# Designing a minibinder against RelE

The target is the addiction module toxin RelE from Gammaproteobacteria.

Target sequence: MNICLDHNRHLRKFFHQYAEHEAAIMNDLHERLPTLLTLHNGKIKSVPHGMYQKHRVLEYKIVVAADTAFRVAFTVADNTITVFFISDVLIKAHFCKLLAKTALLD

Starting binder, the first baseline: SIIKRLPQRDRNRVYLQYTFLARKRRRGKLKLSPENKKIAEEIFEKFKNYFPDLDEDDDDPPELKKMSDEEVLKDMVKTLKKYEQ

Co-folded model of the target and the binder:
């Protein structure tokens, strides 16, 4: 599967804030996320009512350290994973609310 | 609430510790002394509305898997107490 990170101000701001974790995040996106999509082990969740560019929004967590983890919003279409939003907000209801406020969703 | 007063990193630390212990509790694998079990149950009740979604399939930080349940609870309580007045 191909990994594509969309260009938007929220994702740019995130990586500027968390530059020290960018390598770990990119590694998880490329090496682990495609495997999770095939395993169907419950680690991939939907964002209720979330649509991005006409595809359902999915999310998962990347855990980096005892005090550091992130939620990643993405879509899957045509053998491509499109990542468009990442946040350090871990409570799912708060993450979904934050995402809804970005104007990224359809 | 005290969770909202934590810096994001400490809030996330507590989230990861809480969900780690809560999953062990649900599986019947929580290993705490009776005194510390009472403390943990108070925390689970107090914060159930702040951490309502407990994913059984979530990953735990490797550092937490190397700690005893007592050590994780102690660290979580210490973090929460930093912001009590």
């Amino acid at each position: 599967m191909n990994i594509c990170l969309d260009h938007n101000r929220h994702l740019r701001k995130f990586f500027h804030q968390y530059a020290e974790h960018e390598a770990a995040i990119m590694n998880d996106l490329h090496e682990r996320l495609p495997t999770l999509l095939t395993l169907h082990n419950g680690k991939i969740k939907s964002v209720p009512h979330g649509m991005y560019q006409k595809h359902r929004v999915l999310e998962y967590k990347i855990v980096v350290a005892a005090d550091t983890a992130f939620r990643v919003a993405f879509t899957v279409a045509d053998n491509t994973i499109t990542v468009f939003f990442i946040s350090d907000v871990l409570i799912k209801a708060h993450f979904c609310k934050l995402l809804a406020k970005t104007a990224l969703l359809d | 609430s005290i969770i909202k007063r934590l810096p994001q990193r400490d809030r996330n630390r507590v989230y990861l510790q809480y969900t780690f212990l809560a999953r062990k509790r649900r599986r019947g694998k929580l290993k705490l002394s009776p005194e510390n079990k009472k403390i943990a149950e108070e925390i689970f009740e107090k914060f159930k509305n702040y951490f309502p979604d407990l994913d059984e399939d979530d990953d735990d930080p490797p550092e937490l898997k190397k700690m005893s349940d007592e050590e994780v609870l102690k660290d979580m309580v210490k973090t929460l107490k930093k912001y009590e007045q």

All structures and binding outcomes here are computed predictions rather than measurements.

1. Problem: Imagine changing only binder arginine 9 to lysine. How would predicted affinity compare? Solution: It is roughly unchanged, so the baseline stays. Both side chains reach from the first helix to form a salt bridge with target Asp67, so either positive group seems to serve.

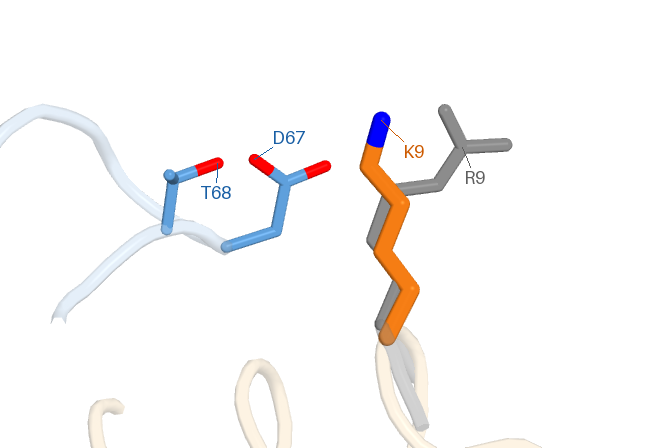
Arginine 9 to lysine near target Asp67 and Thr68, with the old side chain gray, the new orange and target residues blue. Here and below, any dashes link polar atoms that lie close in one sampled model; the text counts only contacts that most of the models share.

2. Problem: With binder tyrosine 15 changed to tryptophan, would modelled binding strengthen? Solution: No, it weakens, and Tyr15 stays. This first-helix tyrosine hydrogen-bonds to target Lys61 and Arg71 while resting against Leu90 and Ile91. Tryptophan touches target Lys61 and Leu90 but makes neither bond, probably because it lacks the hydroxyl.

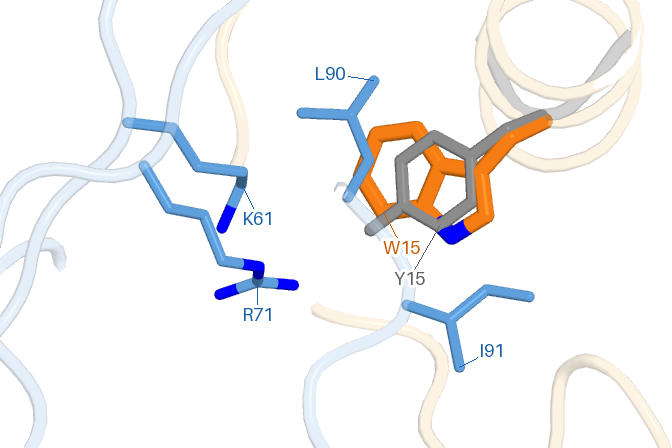
Tyrosine 15 to tryptophan among target Lys61, Arg71, Leu90 and Ile91.

3. Problem: Might a mutant combining glutamine 8 to glutamate, arginine 13 to phenylalanine, aspartate 53 to arginine and glutamate 63 to aspartate bind more poorly? Solution: Yes, far poorer binding is expected, and the baseline stands. No reliable complex emerges. Removing binder Arg13's salt bridge to target Asp67 and placing a negative charge beside target Asp88 could both hurt, but neither effect is isolated.

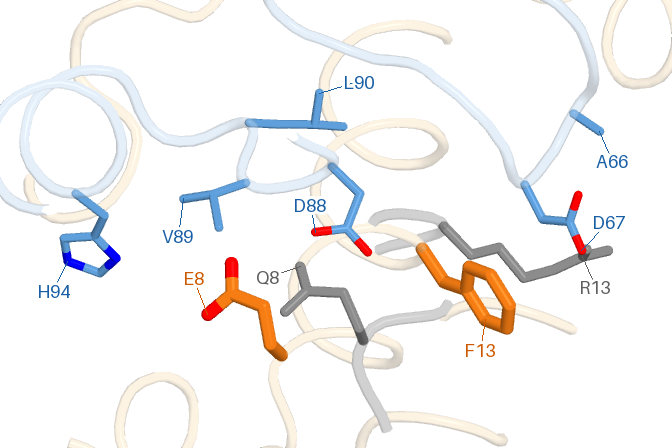
Glutamine 8 to glutamate and arginine 13 to phenylalanine near target Asp67 and Asp88.

4. Problem: Suppose the binder differs only by aspartate 57 to asparagine. How would predicted affinity compare? Solution: It is higher, and this mutant becomes the baseline. Both loop residues lie against target Gly42 and hydrogen-bond through their backbone to target Lys43, so the contacts do not explain the gain. Removing a charge may ease repulsion within the binder's acidic loop.

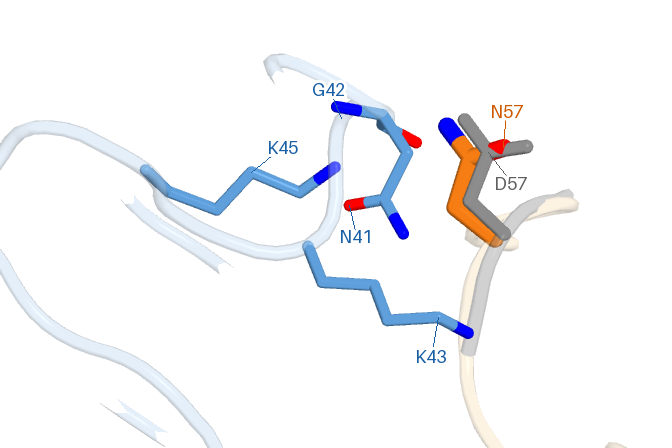
Aspartate 57 to asparagine beside target Gly42 and Lys43.

5. Problem: If the binder carried leucine 16 to histidine, would modelled binding strengthen? Solution: Yes, and His16 joins Asn57 in the baseline. Leucine, on the first helix, nestles against target Asp67, Ala69 and Leu90. Histidine instead hydrogen-bonds to target Lys61 and the Ala66 backbone, suggesting that this spot suits a polar ring. Nearby, binder Asn12 shifts its hydrogen bond from the backbone of target Asp88 to that of Asp67, and binder Tyr15 loses its bond to target Lys61.

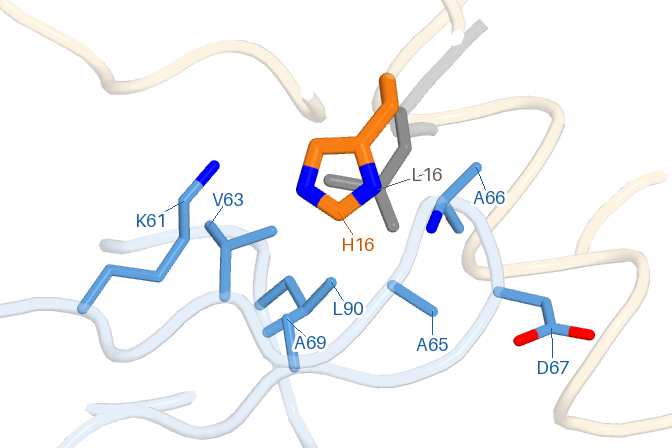
Leucine 16 to histidine among target Lys61, Ala66, Asp67 and Leu90.

6. Problem: Might the aspartate 55 to tyrosine mutant bind more poorly? Solution: Yes, poorer binding is expected, so Asp55 stays. The binder's loop trades a salt bridge with target Lys45 for ring contact with Lys45 and Lys92. Although binder Asp58 gains a bridge to target Arg71, this positive patch seems to prefer an acid at binder position 55.

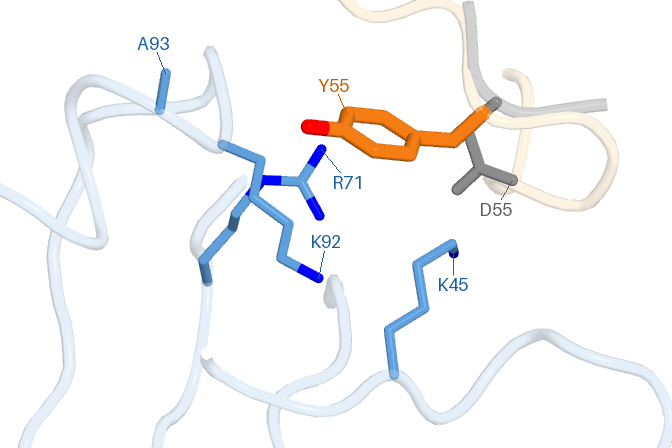
Aspartate 55 to tyrosine near target Lys45 and Lys92.

7. Problem: Picture the baseline with only aspartate 59 changed to serine. How would predicted affinity compare? Solution: It is comparable, and the baseline holds. This loop position loses salt bridges to target Arg32 and Lys43. However, serine hydrogen-bonds to Arg32 and keeps the backbone bond to target Lys61, which may be enough.

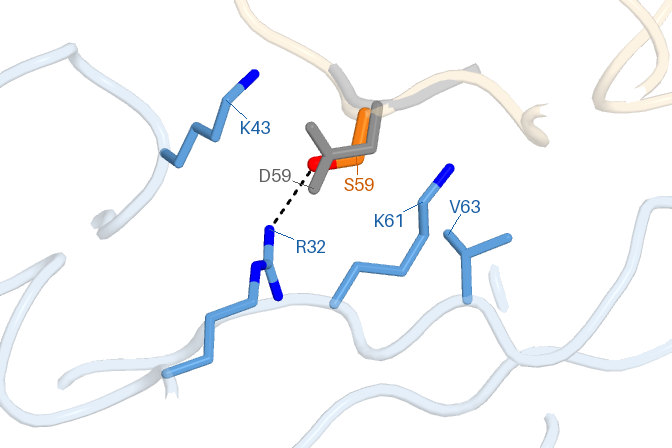
Aspartate 59 to serine near target Arg32, Lys43 and Lys61.

8. Problem: If the binder carried lysine 4 to aspartate, histidine 16 to alanine, asparagine 57 to aspartate and proline 61 to asparagine, would modelled binding strengthen? Solution: No, it weakens greatly, and none is kept. The mutant cannot be placed with confidence. It undoes both earlier gains and removes a loop proline that touches target Val63, Ala65 and Ala66, though each replacement's share is unknown.

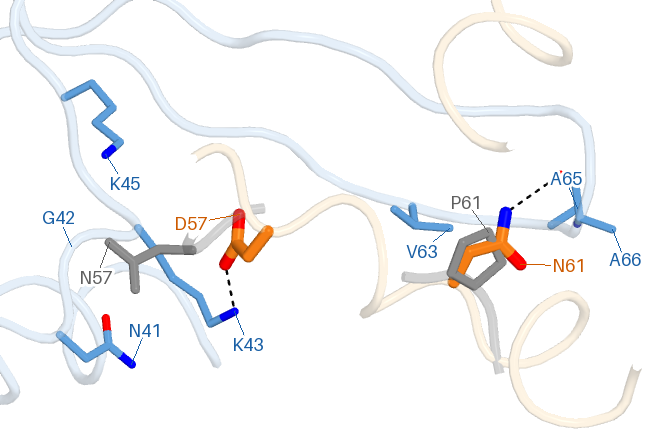
Asparagine 57 to aspartate and proline 61 to asparagine near target Gly42, Val63 and Ala66.

9. Problem: Might a mutant with arginine 9 to lysine, histidine 16 to leucine, asparagine 57 to aspartate and lysine 78 to glutamate bind more poorly? Solution: Yes, weaker binding is predicted, so the baseline remains. Binder Leu16 recovers its old contacts but cannot make histidine's hydrogen bonds. Binder Lys9 keeps the bridge to target Asp67, and position 78 has no lasting target contact. The reversions at 16 and 57 are plausible causes, given mutants 4 and 5.

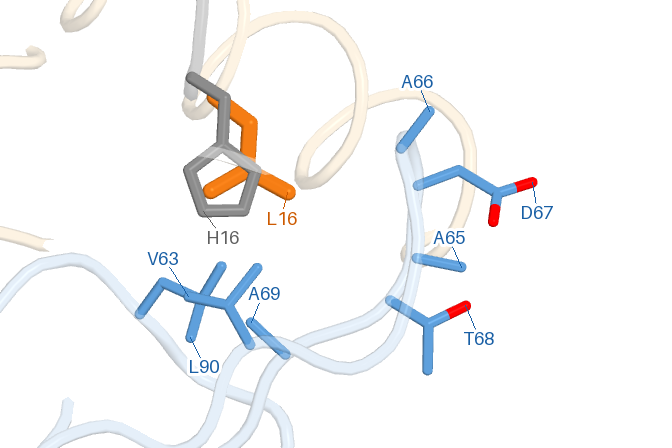
Histidine 16 to leucine near target Asp67, Ala69 and Leu90.

10. Problem: Imagine a binder with arginine 13 to tryptophan, phenylalanine 51 to methionine, aspartate 59 to glutamate and proline 61 to valine. How would predicted affinity compare? Solution: It is far lower, and all are dropped. In the baseline, binder Arg13 pairs with target Asp67, and binder Phe51 leans on target Ile91. Disturbing these may matter, but without a trustworthy complex the cause is unresolved.

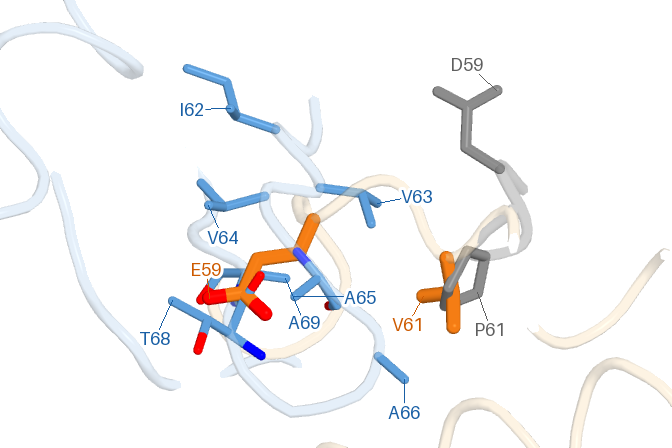
Aspartate 59 to glutamate and proline 61 to valine, overlaid on the baseline's pose near target Val63 and Ala66.

11. Problem: With binder arginine 9 changed to histidine, would modelled binding strengthen? Solution: No, it stays about the same, and Arg9 remains. Histidine, usually uncharged, still touches target Asp67 but forms no salt bridge. That bridge seems dispensable, perhaps because binder Arg13 pairs with the same aspartate.

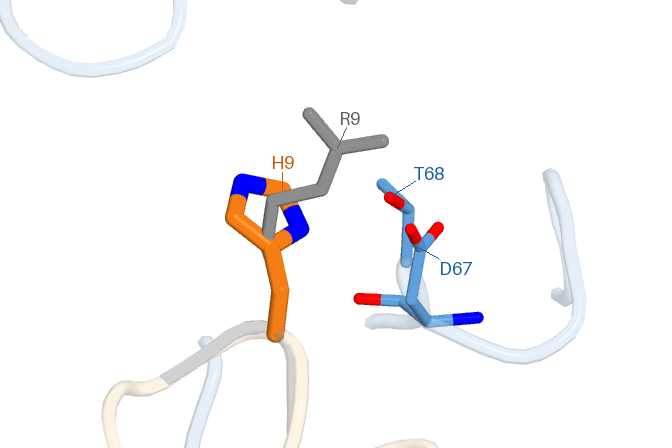
Arginine 9 to histidine beside target Asp67 and Thr68.

12. Problem: Might the aspartate 58 to glycine mutant bind more poorly? Solution: No, similar binding is expected, and the baseline is unchanged. The bridge to target Lys61 disappears, but the loop appears to compensate. Binder Asp55 now pairs with target Lys61 and Arg71, and the backbone of binder Glu56 hydrogen-bonds to target Lys45.

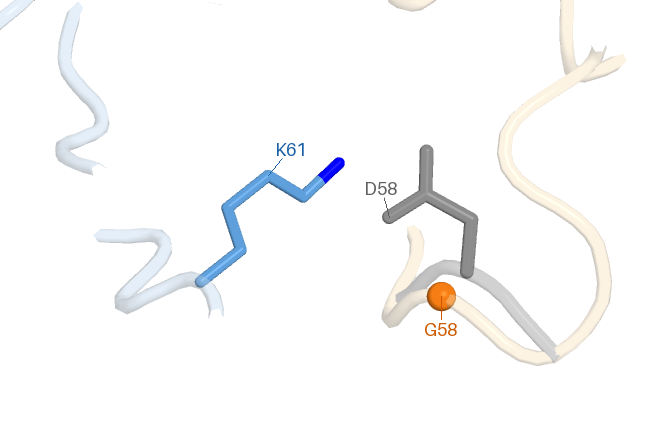
Aspartate 58 to glycine near target Lys61.

13. Problem: Consider a binder with histidine 16 to tryptophan, aspartate 55 to glutamine, asparagine 57 to valine and glutamate 63 to tryptophan. How would predicted affinity compare? Solution: It is much lower, so none carries forward. The bound arrangement is uncertain. Two bulky rings might crowd target Ala66, and glutamine cannot form a salt bridge with target Lys45, but these effects cannot be separated.

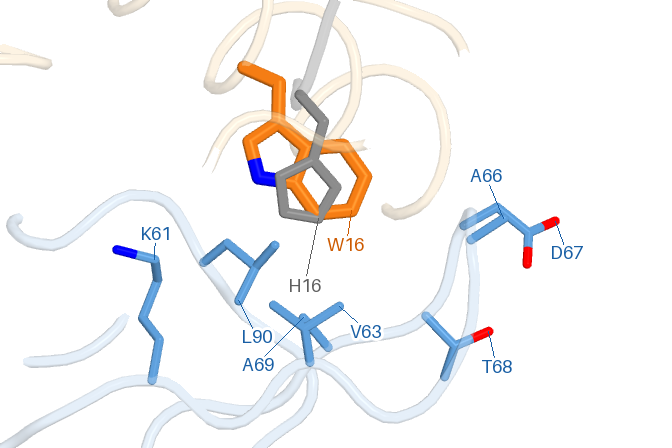
Histidine 16 to tryptophan near target Lys61, Ala66 and Leu90.

14. Problem: If the binder carried aspartate 59 to glutamate, would modelled binding strengthen? Solution: No, it is about the same, and Asp59 stays. The longer acid preserves the bonds to target Arg32, Lys43 and Lys61 and also reaches Val63. Together with the serine result, this suggests a position tolerant of different polar side chains.

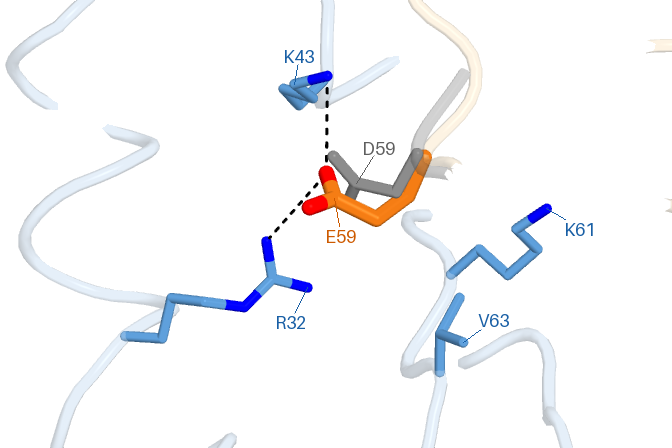
Aspartate 59 to glutamate among target Arg32, Lys43, Lys61 and Val63.

15. Problem: Might the glutamine 8 to arginine mutant bind more poorly? Solution: No, predicted binding is similar, and Gln8 stays. Arginine keeps this first-helix position's hydrogen bond to the target Asp88 backbone and adds a salt bridge to its side chain. Binder Asn12 loses its bond to target Asp67, possibly offsetting the addition.

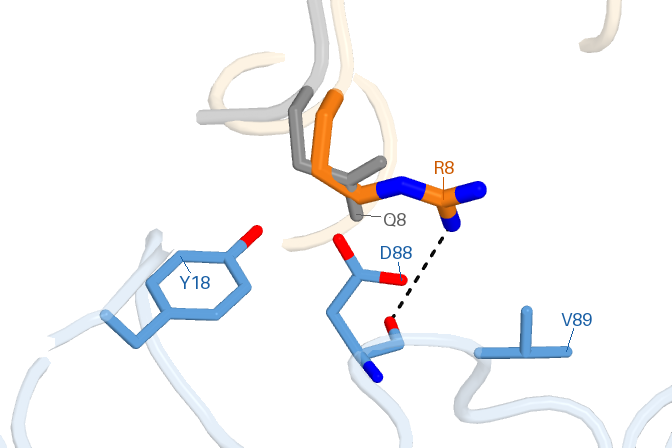
Glutamine 8 to arginine near target Tyr18 and Asp88.

16. Problem: Imagine a binder with proline 52 to glycine, leucine 54 to isoleucine, leucine 64 to phenylalanine and threonine 79 to isoleucine. How would predicted affinity compare? Solution: It is higher, and all four enter the baseline. None of the old residues touches the target consistently. Of the new ones, only Phe64 in the third helix does, settling against target Ala66, which binder Arg13 now also touches. The ring may cover that small nonpolar side chain better, but the other replacements could contribute by shaping the binder.

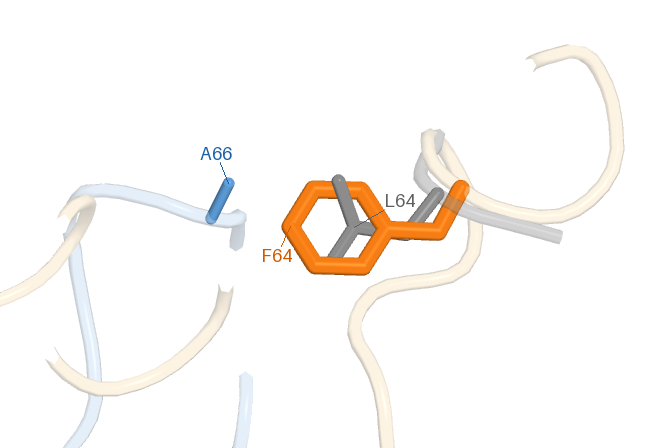
Leucine 64 to phenylalanine beside target Ala66.

Mutant 16 is the best design overall and is predicted to bind far better than the start. It carries His16, Gly52, Ile54, Asn57, Phe64 and Ile79.

Final sequence: SIIKRLPQRDRNRVYHQYTFLARKRRRGKLKLSPENKKIAEEIFEKFKNYFGDIDENDDDPPEFKKMSDEEVLKDMVKILKKYEQ

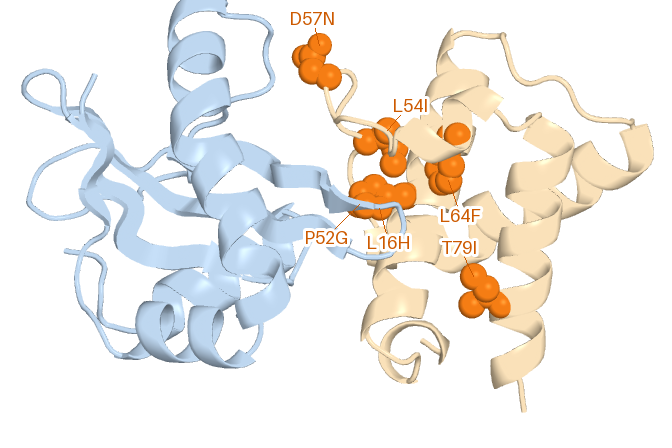
The final complex, with the target pale blue, the binder pale orange and side chains that differ from the start as orange spheres.

On the binder's first helix, the predictions favor rings that can hydrogen-bond: Tyr15 toward target Arg71, and His16 toward target Lys61 and the Ala66 backbone. Binder Arg13 pairs with target Asp67, though it is never tested alone. Binder position 8 accepts arginine, and position 9 lysine or histidine.

In the binder's loop, they favor an acid at 55 facing target Lys45 and a neutral asparagine at 57, while 58 and 59 can each give up their charge. Aromatic side chains complete the modelled interface, with binder Tyr50 and Phe51 on target Ile91 and binder Phe64 on target Ala66, although their individual worth is untested.

The predictions argue against tryptophan at binder position 15, tyrosine at 55 and a return to Leu16 or Asp57. They also discourage replacing several interface residues at once, which weakens computed binding each time it is tried here.